A phenylalanine sits on a loop of this bacterial DUF2442 domain-containing protein, with a leucine beside it and charged residues nearby. That mixed patch of oily and polar surface is the site for a 69-residue helical minibinder.

The target: MLKVKKVQPNRNLTLNVELSDGRVGAFDMKPFVNKGVFVVLHDYDNFKKVRPFLSGVVWDNGADLSADTISCGLLSPNFKHSQDRVTKF

The starting binder: DDDDDDEEALELILSLFRAVLIIFDSESIKIAFKIIKKIFKEKNLLRNPKGRELFKIIKKQYKFYISLQ

This is the structural model for those sequences.
């Protein structure tokens, strides 16, 4: 099961994330912060209160995102241990 | 293994509640919350700290969406 291992909030309403399959990248929250429980996350004091929970992430107000949602929108992902990948063409 | 089984159940419960919230119908949300409470009791999920945290999260989402009605 794909899981979010690490999450770091940024002031530009993005999340830096590391996934359990080794991918690292940024996820843009701007499309989400106009909807439902996510609306309060426009305020960075609320947005910064994010942590991994189960497979995804959760904020203190109860908003949550799945690892699958995050992985589908991950910007320019790289692998954390790129040297562990086999050198191939 | 009991903790791994709980986590799978908790993951499924959260996924189903998200699906119900997409429908955004107050009756369906109320029914789903009642069913979730029953599942937590039957599987004794509040013994697990992740279960207690998930229940708080779902309750917050429930209260938010019901207040919009």

Every structure and outcome described here is a model's prediction, and none comes from an experiment.

The binder meets the target with two helices. From helix 1, Glu11 hydrogen-bonds to target Ser55, while Leu14 and Arg18 reach target Asp64. From helix 3, Glu53, Leu54 and Ile57 gather around that phenylalanine, target Phe53. Farther along, binder Lys60 and Gln61 meet the stretch around target Gly62, and binder Phe64 and Tyr65 rest against target Val37. Each variant is built on the best design so far.

## Variant 1: N48S, I57V and K59P

If I introduce N48S, I57V and K59P, does predicted binding go down?

Result: Yes, it drops sharply, so the starting design stays.

The binder can no longer be placed reliably on the target. Its Ile57 had touched target Phe53, Val58 and Gly62, and valine has less reach. Binder Asn48 and Lys59 had no lasting contacts, but proline at 59 removes a backbone hydrogen bond within helix 3. A distorted helix is a plausible cause, though the three effects can't be separated.

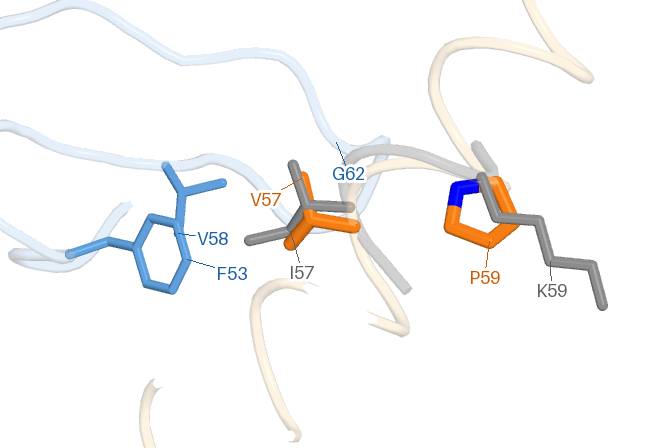
I57V and K59P near target Phe53, Val58 and Gly62, with old side chains in gray, new ones in orange and target residues in blue. Dashes in these pictures mark polar contacts in a single prediction; the text follows the consensus of the predictions, so the two can differ.

## Variant 2: D5E, E8K and Q61K

Are D5E, E8K and Q61K expected to increase affinity for the target?

Result: Yes, an increase is expected, and all three carry forward.

Binder Gln61 had hydrogen-bonded to target Asp64 and the backbone of target Gly62. Lysine keeps the backbone bond, lies against Gly62 and forms a salt bridge with Asp64. That pairing of opposite charges is the likeliest explanation. Binder positions 5 and 8 stay off the interface, although they could contribute indirectly.

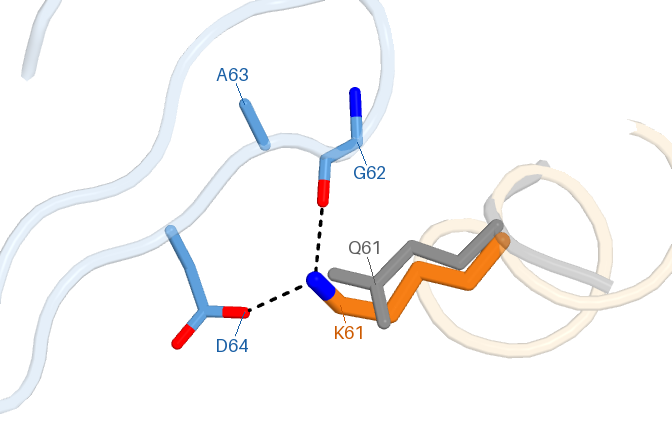
Q61K beside target Gly62, Ala63 and Asp64.

## Variant 3: L14F, R18K and L54I

Is modelled binding worse or better with L14F, R18K and L54I?

Result: Much worse, and the mutations are dropped.

Locally, little looks amiss. Binder Phe14 adds contacts with target Phe53 and Leu54, Lys18 keeps the salt bridge to target Asp64, and Ile54 touches the same partners as the leucine it replaces. Elsewhere, however, binder Leu10 leaves target Leu54, and binder Glu11 loses its hydrogen bonds to target Ser55. Perhaps the bulkier ring nudges helix 1 out of position.

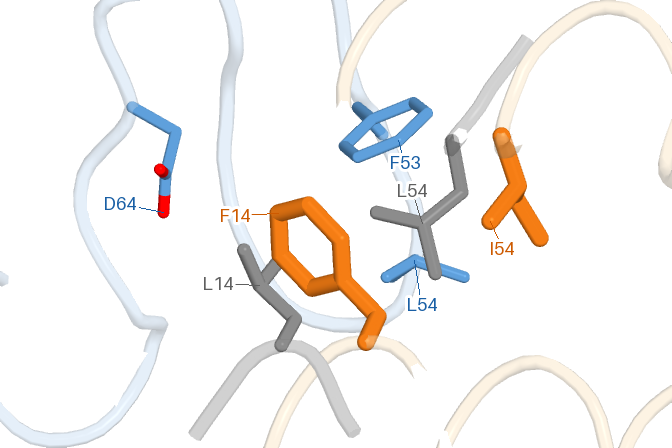
L14F and L54I with target Phe53, Leu54 and Asp64.

## Variant 4: E53A, I57L and K61F

Should E53A, I57L and K61F go into an affinity-maturation round?

Result: No; they are predicted to undermine binding severely.

No convincing complex emerges, so only the old contacts offer clues. Alanine cannot reproduce binder Glu53's salt bridge to target Arg51, nor can phenylalanine reproduce Lys61's to target Asp64. Leucine also changes the shape offered to target Phe53. Any of these could contribute.

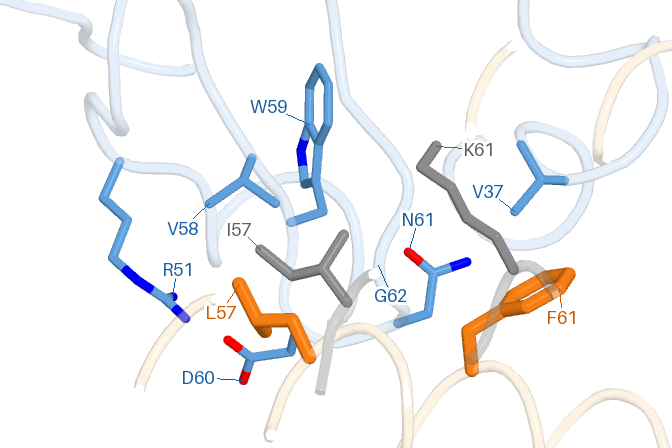
I57L and K61F among target Val37, Arg51 and the stretch from Val58 to Gly62.

## Variant 5: K37V

Any binding benefit from K37V?

Result: No predicted benefit and no harm, so lysine stays.

Binder position 37 is on helix 2, where neither side chain holds on to the target. That probably explains why trading a charge for a small hydrophobic group matters so little.

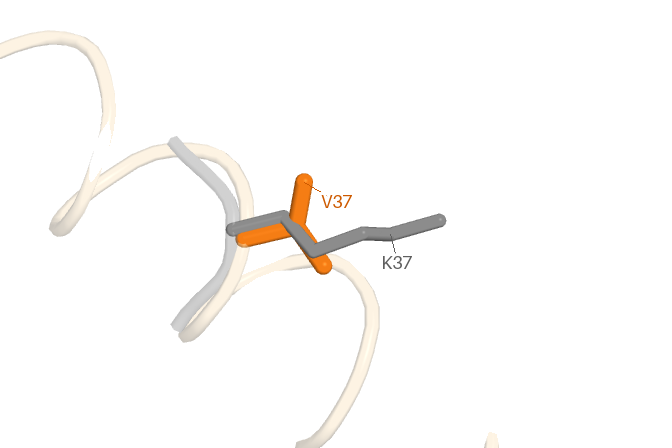
K37V, with no target residue close enough to draw.

## Variant 6: E7G, L54K and K60R

Does predicted binding survive E7G, L54K and K60R intact?

Result: No, it weakens greatly, and none of them is kept.

The bound arrangement becomes uncertain. Binder Leu54 had nestled against target Phe53 and Leu54, an oily surface that should suit a charged lysine poorly. Binder Glu7 only grazed target Lys3, but glycine may loosen helix 1. Arginine might also disturb the hydrogen bond from binder position 60 to the backbone of target Asp60.

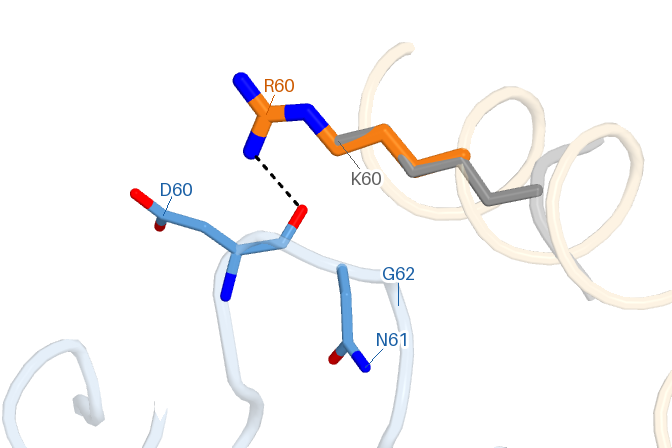
K60R next to target Asp60, Asn61 and Gly62.

## Variant 7: K61Y

So if I introduce K61Y alone, does computed binding go down?

Result: Yes, it falls steeply, and Lys61 is retained.

This one mutation leaves the binder without a dependable position on the target. Tyrosine gives up the positive charge that paired with target Asp64 and brings a broad ring to the backbone of target Gly62. Since neutral glutamine was accommodated here, bulk probably matters as well as charge. That also casts suspicion on K61F in variant 4.

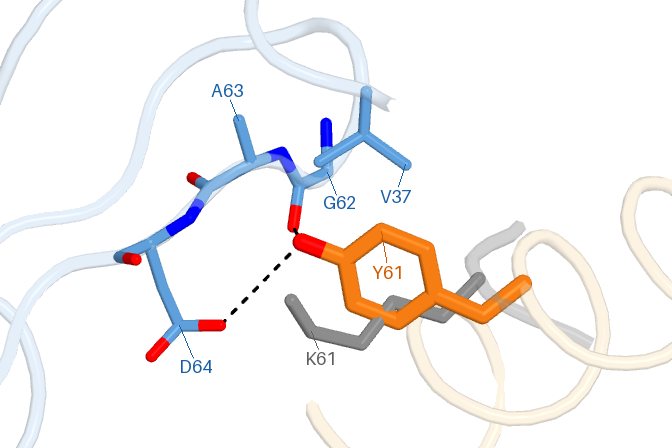
K61Y with target Val37, Gly62, Ala63 and Asp64.

## Variant 8: D2N

Is D2N expected to raise the binder's affinity?

Result: No; essentially no change is expected, and Asp2 remains.

The mutation removes a negative charge at the start of binder helix 1. Neither residue makes a lasting contact with the target, so there seems little to gain or lose.

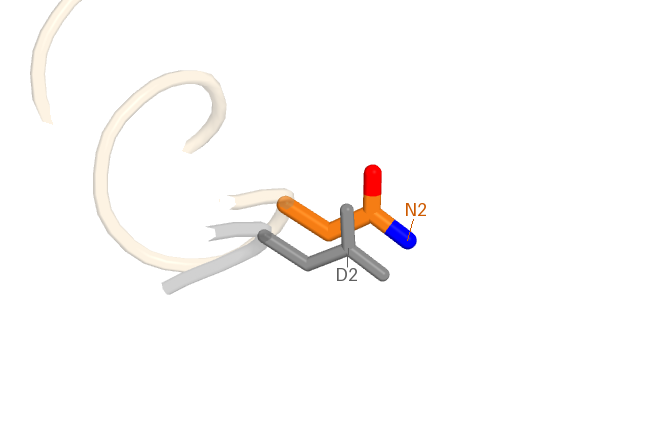
D2N, with no target residue near enough to show.

## Variant 9: E11Y

Is binding predicted to be worse or better with E11Y?

Result: Worse, so glutamate keeps its place.

Binder Glu11 fits against target Met1, Leu54 and Ser55, hydrogen-bonding to both the backbone and side chain of the serine. Tyrosine merely leans on Ser55, and binder Lys60 also slips off target Gly62. A carboxylate can accept hydrogen bonds through both oxygens, an arrangement that tyrosine's ring and hydroxyl apparently cannot replace.

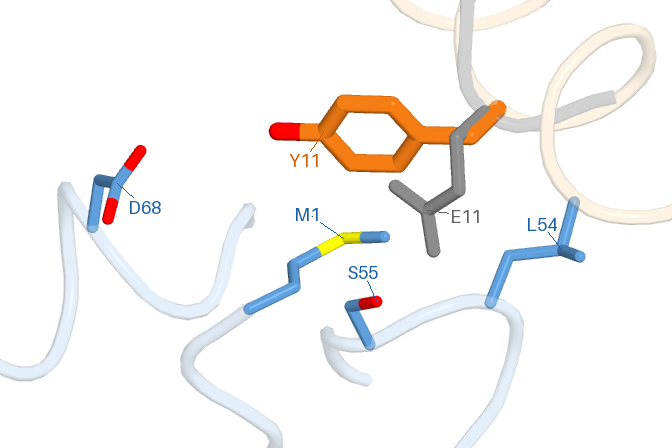
E11Y near target Met1, Leu54, Ser55 and Asp68.

## Variant 10: F64H

Does F64H belong in an affinity-maturation round?

Result: No; it is predicted to weaken binding.

Both rings, late in binder helix 3, touch target Gly36 and Val37, so the contacts alone don't explain the loss. Histidine is smaller and more polar, and may gain less from covering this nonpolar patch.

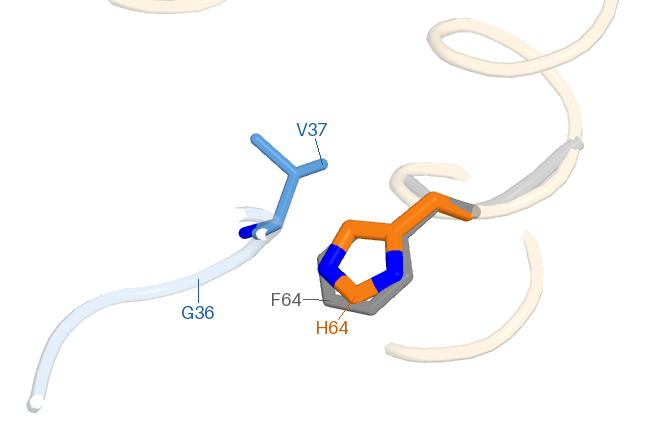
F64H against target Gly36 and Val37.

## Variant 11: L14K, E27S and K61R

Any binding benefit from L14K, E27S and K61R?

Result: None. The set is a predicted liability and is left behind.

Binder Lys14 gains a salt bridge to target Asp64 and touches target Leu54. Binder Arg61 still pairs with Asp64 and reaches target Val37, but loses the hydrogen bond to target Gly62's backbone. Binder Lys60 also parts from Gly62, while position 27 stays off the interface. With binder Arg18 already there, Asp64 may have little use for another positive partner, and the lost backbone bond may be costly.

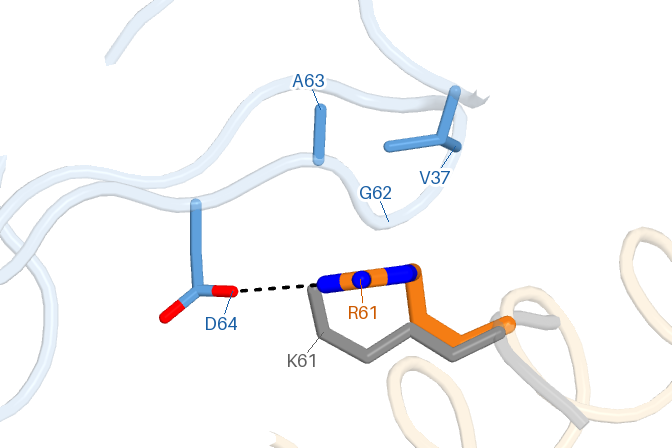
K61R alongside target Val37, Gly62, Ala63 and Asp64.

## Variant 12: S26K, K60L and I66V

Does modelled binding survive S26K, K60L and I66V intact?

Result: Yes, and it improves, making this the best design so far.

Binder Leu60 gives up lysine's hydrogen bond to the backbone of target Asp60 but still lies against target Asn61 and Gly62. Binder positions 26 and 66 have no persistent contacts before or after, so no new interaction accounts for the gain. Leucine favors helices and is easier to bury than lysine, which may help, but the other two mutations could share the credit.

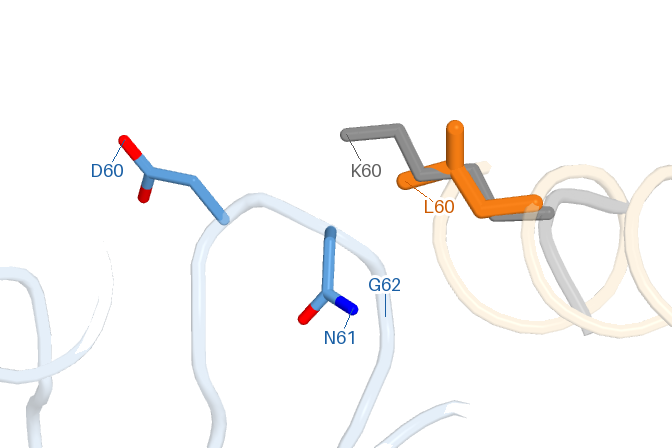
K60L beside target Asp60, Asn61 and Gly62.

## Variant 13: E11D, R18Q and E53D

If I introduce E11D, R18Q and E53D, does predicted binding go down?

Result: Yes, it drops a long way, and all three are discarded.

Binder Asp11 keeps the hydrogen bonds to target Ser55 but loses glutamate's snug fit against target Met1, Leu54 and Ser55. Binder Gln18 only brushes target Asp64, giving up the salt bridge and the contact with target Ser66. Binder Asp53 preserves its partners, while Tyr65 comes away from target Val37. The shorter reach at 11 and missing charge at 18 look like the main costs.

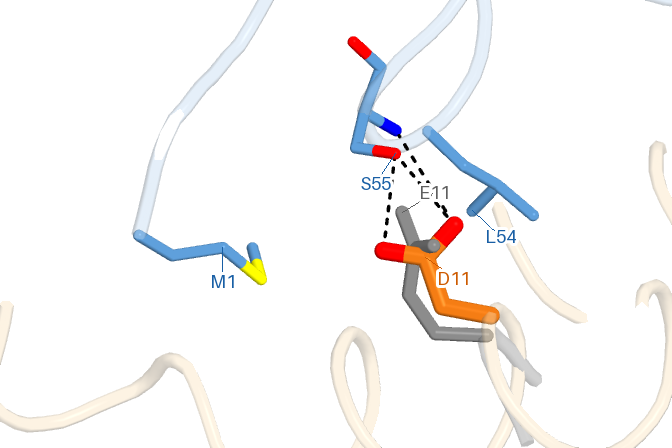
E11D with target Met1, Leu54 and Ser55.

## Variant 14: I57V, L60K and K61Q

Are I57V, L60K and K61Q expected to increase affinity?

Result: No; a decrease is expected, so the best design so far stands.

Two mutations restore starting residues: binder Lys60 regains its backbone bond to target Asp60, and Gln61 trades the salt bridge with target Asp64 for a hydrogen bond. Meanwhile, binder Val57 falls short of target Phe53. A new contact between binder Tyr65 and target Gly36 is apparently too little compensation.

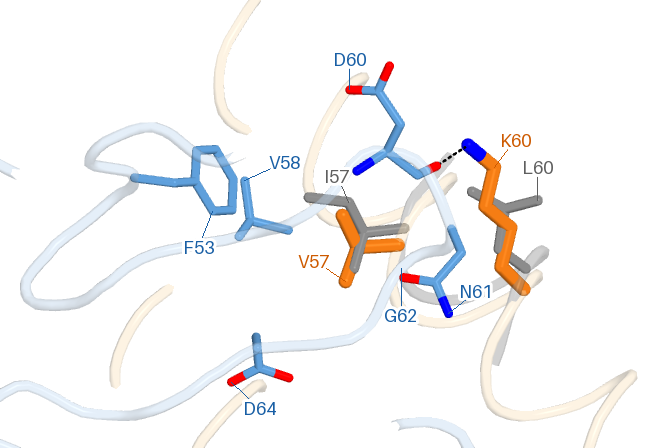
I57V and L60K among target Phe53, Val58, Asp60, Asn61, Gly62 and Asp64.

## Variant 15: I57F

Is computed binding worse or better with I57F?

Result: Better, and the mutation carries forward.

Binder Phe57 keeps isoleucine's contacts with target Phe53, Val58 and Gly62 and extends to target Asp60. Nearby, binder Tyr65 picks up target Gly36, while Leu60 lets go of target Gly62. As the only change, I57F earns the credit. Its larger ring probably fills the space more completely and gives target Phe53 an aromatic partner.

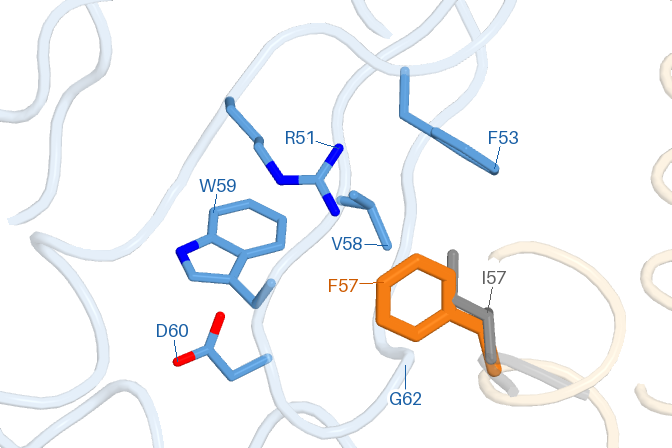
I57F amid target Arg51, Phe53, Val58, Trp59, Asp60 and Gly62.

## Variant 16: E11W, L60Y and Y65W

Should E11W, L60Y and Y65W go into an affinity-maturation round?

Result: No; predicted binding suffers badly.

There is no trustworthy complex to inspect. Tryptophan removes the binder carboxylate that held target Ser55, as tyrosine did in variant 9. Larger side chains at binder positions 60 and 65 may also crowd target Asn61 and the Gly36–Val37 loop, though neither is tested alone.

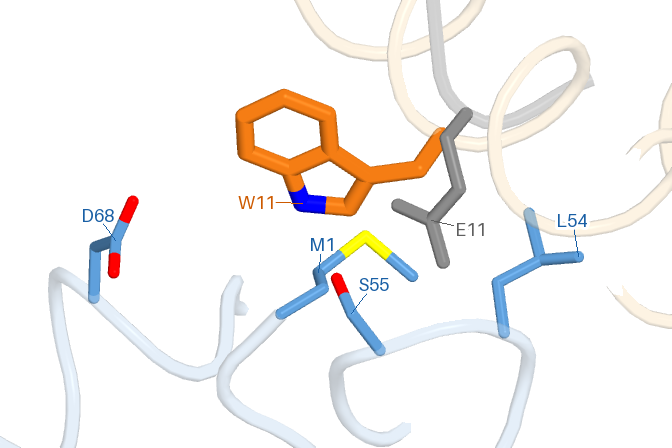
E11W near target Met1, Leu54, Ser55 and Asp68.

## The best design overall

Variant 15 comes out on top: DDDDEDEKALELILSLFRAVLIIFDKESIKIAFKIIKKIFKEKNLLRNPKGRELFKFIKLKYKFYVSLQ

It carries D5E, E8K, S26K, I57F, K60L, Q61K and I66V. It is predicted to be far better than the starting binder, and its interface is modelled with confidence.

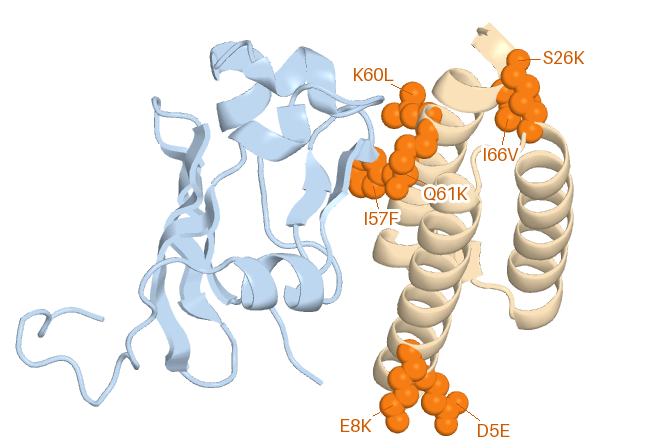
The whole final complex, with the target in pale blue, the binder in pale orange and side chains that differ from the start as orange spheres.

## What this target wants

The predictions favor a hydrophobic center around target Phe53 and Leu54, supplied by phenylalanine at binder position 57 and leucines at 10 and 54. Binder Phe64 and Tyr65 cover a second patch at target Gly36 and Val37. Leucine appears suitable at binder positions 14 and 60, though the evidence comes from combined mutations.

Around that center, they favor closely fitted polar groups. Binder Glu11 offers both the length to fit the surface and a carboxylate for target Ser55. Binder Lys61 pairs with target Asp64 while bonding to the backbone of target Gly62. Binder Arg18 also pairs with Asp64, and Glu53 with target Arg51.

The clearest things to avoid in the binder are aromatic rings at 11 or 61 and histidine at 64. Combined mutations also argue against proline within helix 3, a charge at 54 and a smaller side chain at 57. Extra bulk is predicted to pay off beside target Phe53, but not where it displaces a well-matched polar contact.